# Designing a minibinder against a DUF7793 domain-containing protein

The target is a DUF7793 domain-containing protein, or possibly one domain of it, from a Flavobacteriales bacterium.

Target sequence: MHATIDIGPATLERVRPDLVVIRFKPGTIADPASFQQSMGARKEHCSDTPHMVMLVAPEDVDFDPSVLGKNHYKDQGAEAFTLGLALVSRNPTLMNILELYYALHPAPFPVSFFREESEALPWVEAQLARRKV

Starting binder sequence: MKRDSDSSSDDSDDDEKFEEFVIEEVKYAFGDEFDDDDIVDELRKKLREVRRKSNDDDDVRAELVVAIVDFLRDNFGSNRPFQRIMIAIVRRAQ

Predicted structure:
Amino acid sequence: MHATIDIGPATLERVRPDLVVIRFKPGTIADPASFQQSMGARKEHCSDTPHMVMLVAPEDVDFDPSVLGKNHYKDQGAEAFTLGLALVSRNPTLMNILELYYALHPAPFPVSFFREESEALPWVEAQLARRKV
Amino acid sequence: MKRDSDSSSDDSDDDEKFEEFVIEEVKYAFGDEFDDDDIVDELRKKLREVRRKSNDDDDVRAELVVAIVDFLRDNFGSNRPFQRIMIAIVRRAQ
């Protein structure tokens, strides 16, 4: 049975060994601290097995532009255990910033953007299926 | 004593070209809302301040992008979708 971990601005749930879901709480701000807390929690609880990440943000999650100032995945060493990232939100401004983030700080893993979890899950499954060869 | 005469004049031409590129992209995206010379000068000042404050460990490219995003949010609102102009700016900034 998997447990949900409260990491402050978000919750983390390892729904299976190769998939972690991170859900930002309503009204939070995507900023350097929230990225650090998210990656730190994954490092502490999930780094034993490389996994896909689905990051879900409600429409009322805002951002602090300072999040763009650093490659947080590289700085935290999270590239080593991240197989790929699905970013899910209906907030177009937040999604624009996240697209900009990965244009500025290219990831060594696939990143894709979705409006709904139901759209993201098939992509996540496809990424995992490719790696089972 | 005078020392540093030989270090950076070629970079200032590229900096000015980047500034003009950013201004043109914002004008294209926002048109009449960005026609005021005072607002244009404000953007130039922010970009130059980033470069002046940066040190060897800083990602100047990322800090310039932060400054432009801050500027756009401050002057045109946080709900504006400016992804296209910012992607172009990121690619130009290298």

All structures and binding outcomes here are computational estimates, and none has been measured.

## Trial 1: D74K

The mutation D74K is predicted to be harmless but no improvement. Position 74 lies on the binder's third helix, where neither aspartate nor lysine keeps steady contact with the target, which probably explains why reversing the charge matters so little. The starting design remains the template, the best design so far.

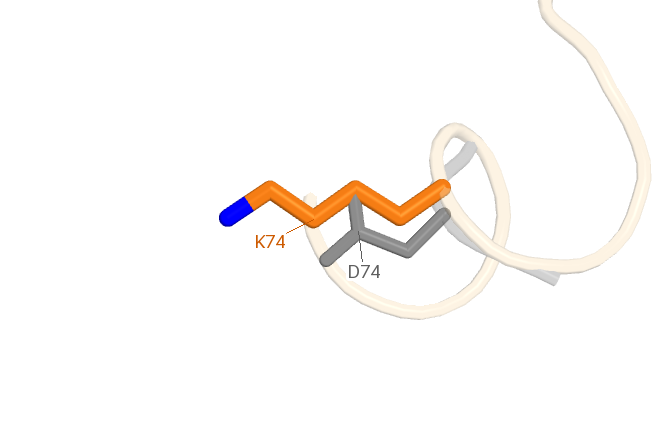
D74K is shown with no target residue close enough to draw; in the close-ups, old side chains are gray, new ones orange and target residues blue. Here and below, any dashes link polar atoms that lie close in one sampled model; only those that persist from model to model count as bonds in the text.

## Trial 2: Q83N

Q83N, on the binder's fourth helix, is predicted to stabilize the complex. The glutamine rests against target N96 and E99 and hydrogen-bonds to E99, whereas the asparagine hydrogen-bonds to N96. Elsewhere, binder R73 loses its salt bridge to target D62. The shorter amide may simply fit this polar spot better, enough to outweigh that loss. Q83N enters the template.

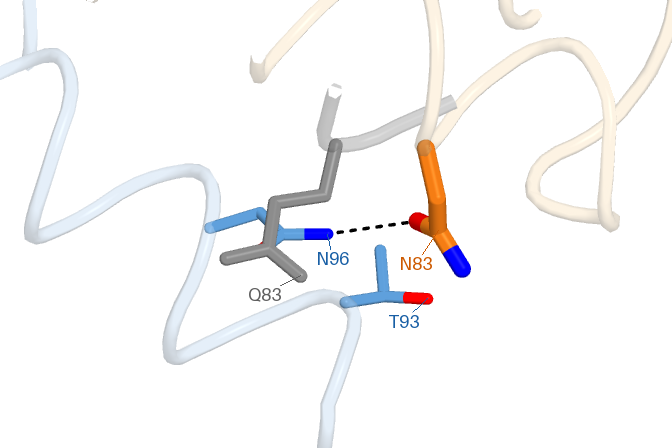
Q83N is shown near target T93 and N96, with the old binder laid onto the new pose.

## Trial 3: A62H

With A62H, the design is expected to be a much weaker binder. A62, on helix 3, sits against target G69, and the histidine variant has no reliably predicted binding pose. Glycine has no side chain, so a facing helix can approach closely, and an imidazole ring probably needs more room than remains. Alanine stays.

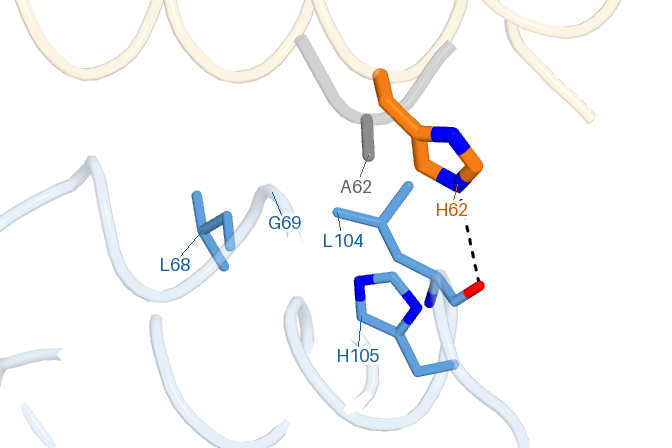
A62H is shown with target L68, G69, L104 and H105.

## Trial 4: M86Y and I89F

Together, M86Y and I89F are predicted to destabilize the complex severely. In the template, both helix 4 residues lie against target L100; with the aromatic pair, the binder cannot be placed with confidence. Two rigid rings may crowd a surface that suits aliphatic chains, although either mutation could be responsible. Neither is kept.

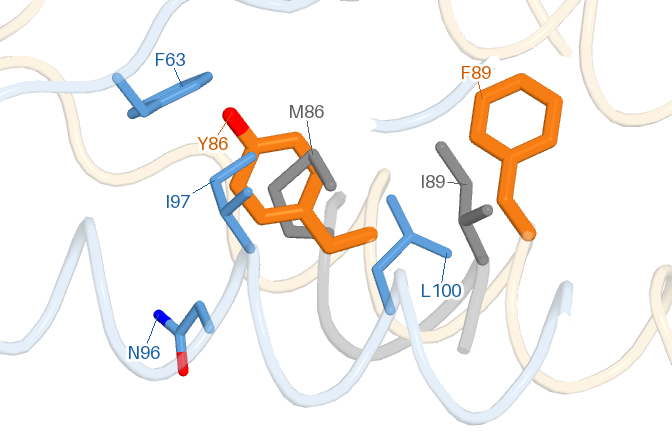
M86Y and I89F are shown with target F63, N96, I97 and L100.

## Trial 5: Q94E

Q94E is predicted to be harmful. The binder's last residue lies in a loop and only grazes target A103, as either glutamine or glutamate. Binder R73 regains its salt bridge to target D62, and binder N83 settles against target N96, so the contacts do not explain the decline. The template keeps Q94.

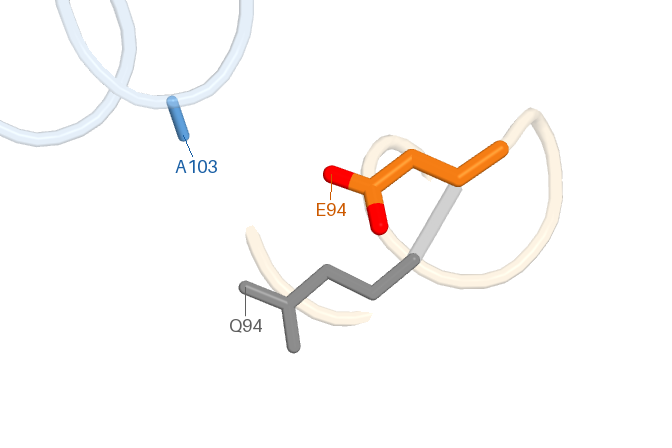
Q94E is shown beside target A103, with the old binder laid onto the new pose.

## Trial 6: D70E

The D70E variant is expected to be a weaker binder. Both side chains at this helix 3 position touch target P65, but the longer glutamate brings its negative charge close to target D64. Repulsion between the carboxylates is the likely cost, and the mutation is dropped.

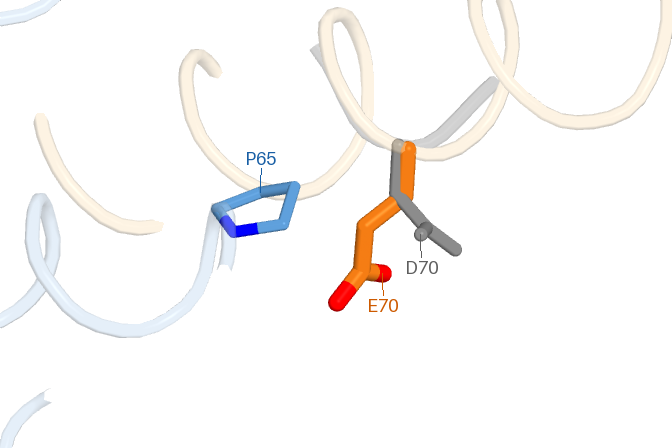
D70E is shown beside target P65.

## Trial 7: A62F and V90Y

Combining A62F with V90Y is predicted to be very harmful. In the template, binder A62 meets target G69, while V90 on helix 4 lies against target E99 and L100. The variant yields no trustworthy pose. The phenylalanine may crowd position 62 as histidine seems to, but its effect cannot be separated from the tyrosine's. The template is unchanged.

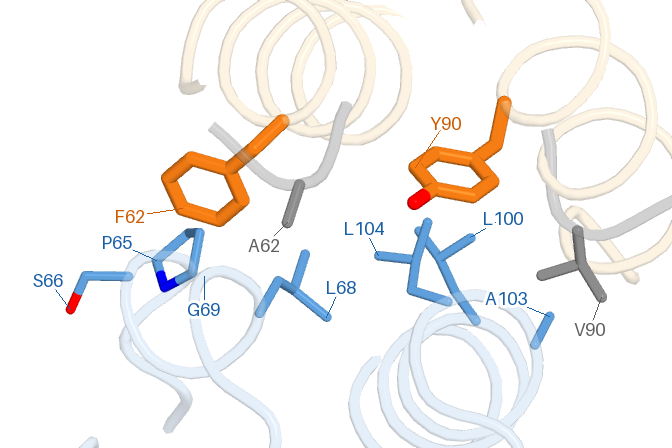
A62F and V90Y are shown with target P65, S66, L68, G69, L100, A103 and L104.

## Trial 8: I89T

I89T is predicted to destabilize the complex. Isoleucine on helix 4 reaches target L100, whereas threonine makes no lasting contact with the target. Both are branched at the beta carbon, but threonine is shorter and more polar, so lost hydrophobic packing is a plausible cause. I89 is retained.

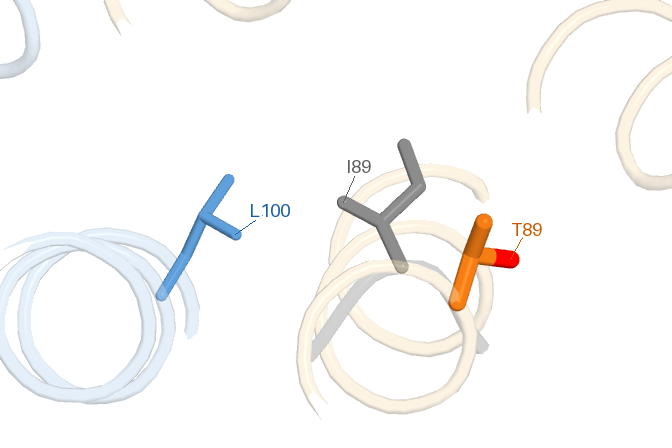
I89T is shown beside target L100.

## Trial 9: A62N

A62N is expected to give a weaker binder. Asparagine keeps alanine's contact with target G69 and adds a hydrogen bond to its backbone. Binder N83 also gains contact with target N96 and a hydrogen bond to target E99, but binder V90 loses its packing on target L100. The larger side chain may shift the binder, trading hydrophobic contact for hydrogen bonds that do not repay the loss. Alanine again stays.

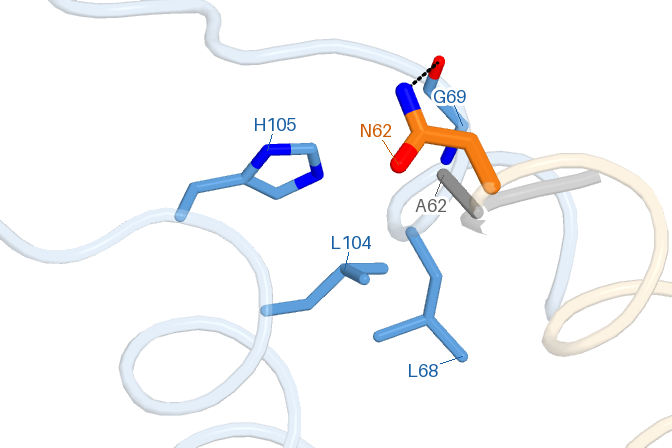
A62N is shown with target L68, G69, L104 and H105.

## Trial 10: V65E

V65E is predicted to destabilize the complex greatly. The valine, on helix 3, nestles against target L100 and L104, and with glutamate no dependable pose emerges. Burying a carboxylate against leucines would strip away its water without supplying a polar partner, which probably accounts for the result. The mutation is discarded.

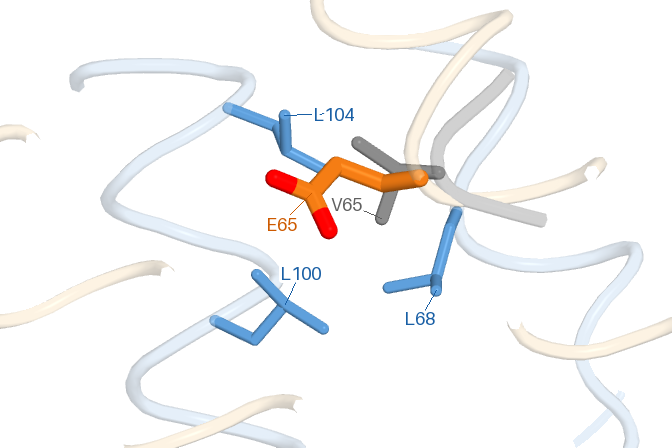
V65E is shown with target L68, L100 and L104.

## Trial 11: V65I and R73I

The helix 3 pair V65I and R73I is predicted to be helpful. Binder I65 keeps valine's contact with target L104 but not with L100. Binder I73 still touches target F63, while giving up arginine's hydrogen bond to that residue's backbone and its contact with target P65. On helix 4, F82 now meets target I97, and N83 rests against target N96.

Nonpolar side chains suit leucine and phenylalanine partners, and the binder may settle better overall, though neither mutation can be credited alone. Both join Q83N in the template.

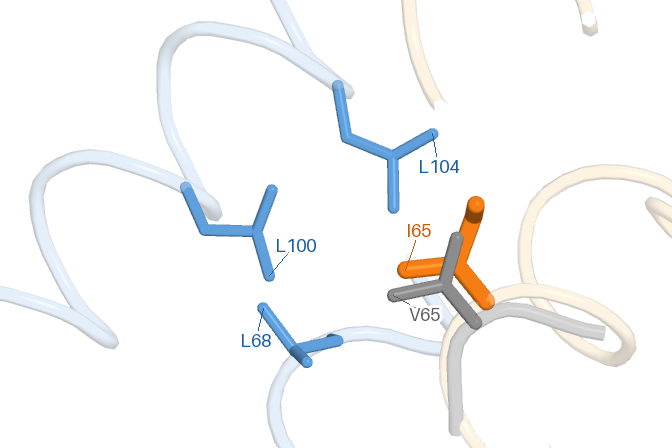
V65I is shown with target L68, L100 and L104.

## Trial 12: D59R and Q94H

With D59R and Q94H, the design is expected to be a far weaker binder. Both positions lie in binder loops: D59 just brushes target H105, and Q94 now hydrogen-bonds to the backbone of target A103. The variant's pose is too uncertain to interpret. Losing that hydrogen bond could contribute, as could the charge reversal at position 59, but the cause is unresolved. Neither mutation is carried forward.

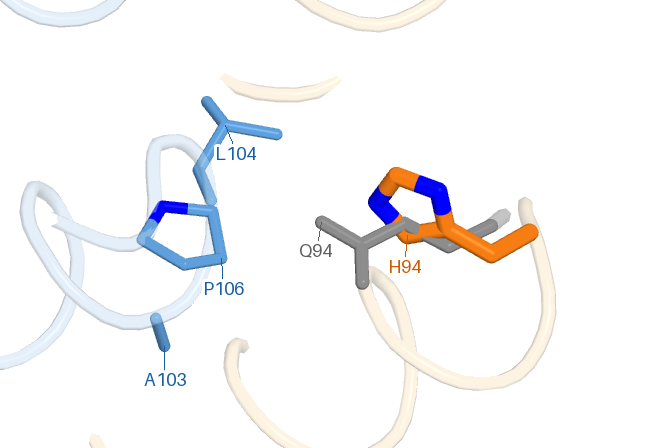
Q94H is shown with target A103, L104 and P106, with the variant laid onto the earlier design's pose.

## Trial 13: A62V and N83K

A62V with N83K is predicted to be very harmful. Locally, both look attractive: binder V62 adds target L104 to its contact with G69, and binder K83 still touches target N96 while reaching E99 to form a salt bridge. Along helix 3, however, V66 loses contact with target S66, and D70 with target P65. Extra bulk at position 62 may lever the helix away, consistent with the earlier substitutions there, but the lysine could share the blame. The template stands.

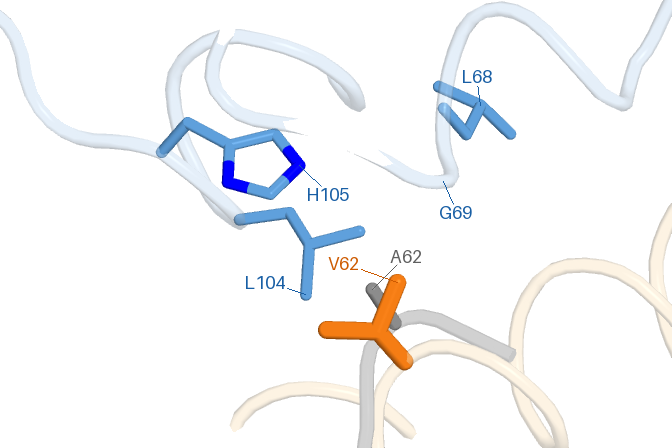
A62V is shown with target L68, G69, L104 and H105.

## Trial 14: E63Q and D70R

E63Q and D70R together are predicted to stabilize the complex. On helix 3, E63 has no steady target contact, whereas Q63 hydrogen-bonds to the backbone of target G69. Binder R70 preserves the contact with target P65 and adds a salt bridge to target D64.

This complements D70E: the aspartate that seems to repel a glutamate can pair with an arginine. The gain may come from either mutation or both, and both enter the template.

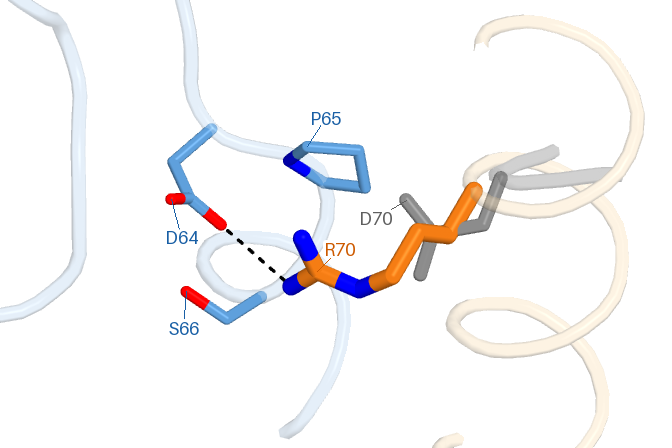
D70R is shown with target D64, P65 and S66.

## Trial 15: M1N and N79E

M1N with N79E is predicted to be harmless, leaving binding about the same. Both lie in binder loops. Position 1 has no persistent target contact before or after, and position 79 only skims target T93 in either form. These positions seem too peripheral to matter much, and the template stays as it is.

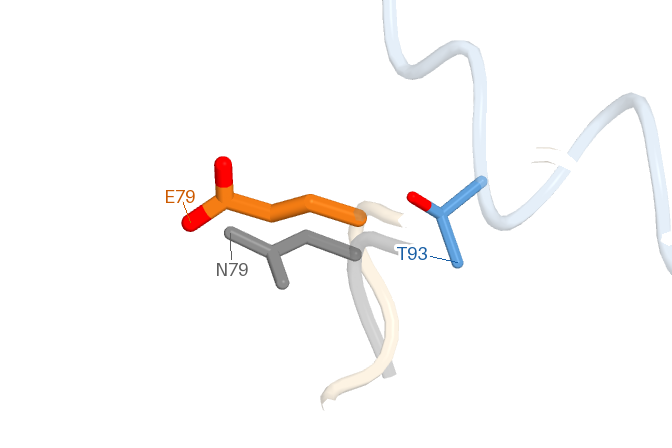
N79E is shown beside target T93.

## Trial 16: M1N and M86I

Pairing M1N with M86I is expected to produce a much weaker binder. Position 1 still makes no steady contact, and I86 on helix 4 touches target L100 as methionine does. Binder I65 gains contact with target L100, but binder F82 loses target I97.

Because M1N appears tolerated in trial 15, M86I is the likelier cause. A beta-branched isoleucine may fit poorly where flexible methionine can adapt, disturbing the neighboring packing. Neither mutation is kept.

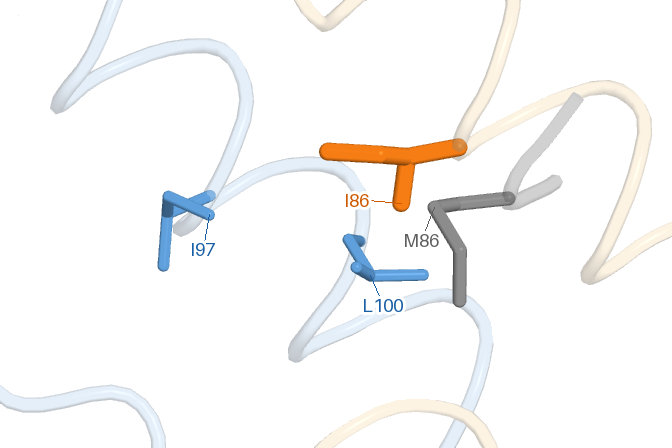
M86I is shown with target I97 and L100.

## What the target wants from a binder

The best design is the template from trial 14, carrying E63Q, V65I, D70R, R73I and Q83N. It is expected to be a much stronger binder than the starting design, and its interface is predicted with confidence.

Final binder sequence: MKRDSDSSSDDSDDDEKFEEFVIEEVKYAFGDEFDDDDIVDELRKKLREVRRKSNDDDDVRAQLIVAIVRFLIDNFGSNRPFNRIMIAIVRRAQ

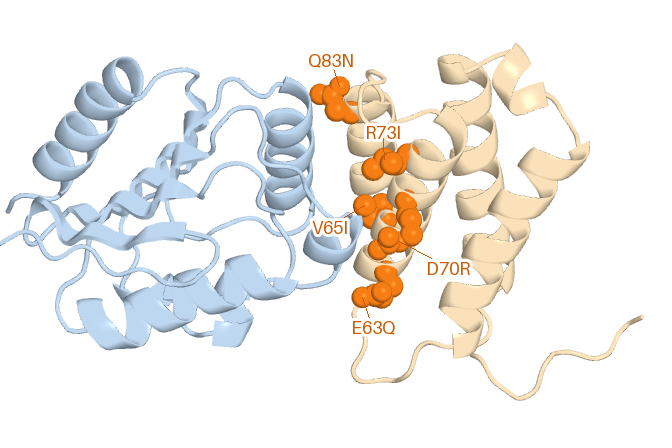
The final complex is shown with the target in pale blue, the binder in pale orange and the side chains that differ from the start as orange spheres.

The predictions favor a largely hydrophobic face built from binder helices 3 and 4. On helix 3, I65 meets target L104, V66 and V69 cover target P65 and L68, and I73 meets target F63. On helix 4, F82 contacts target I97, while M86, I87 and V90 gather around target L100. Shape appears to matter as well as hydrophobicity: the models prefer methionine at binder position 86 and isoleucine over threonine at 89, although I89 is not among the final contacts. Position 62, facing target G69, does best as a small alanine.

Around this core, the predictions favor polar side chains matched to their neighbors. Binder R70 pairs with target D64, the short amide N83 sits against target N96, and Q63 and Q94 hydrogen-bond to the target backbone at G69 and A103, respectively.

The predictions disfavor added bulk at binder position 62, glutamate at 65, 70 or 94, and the aromatic pairs tried at 86 and 89 or at 62 and 90. An extra hydrogen bond or salt bridge does not ensure a better predicted complex, particularly when packing is lost elsewhere.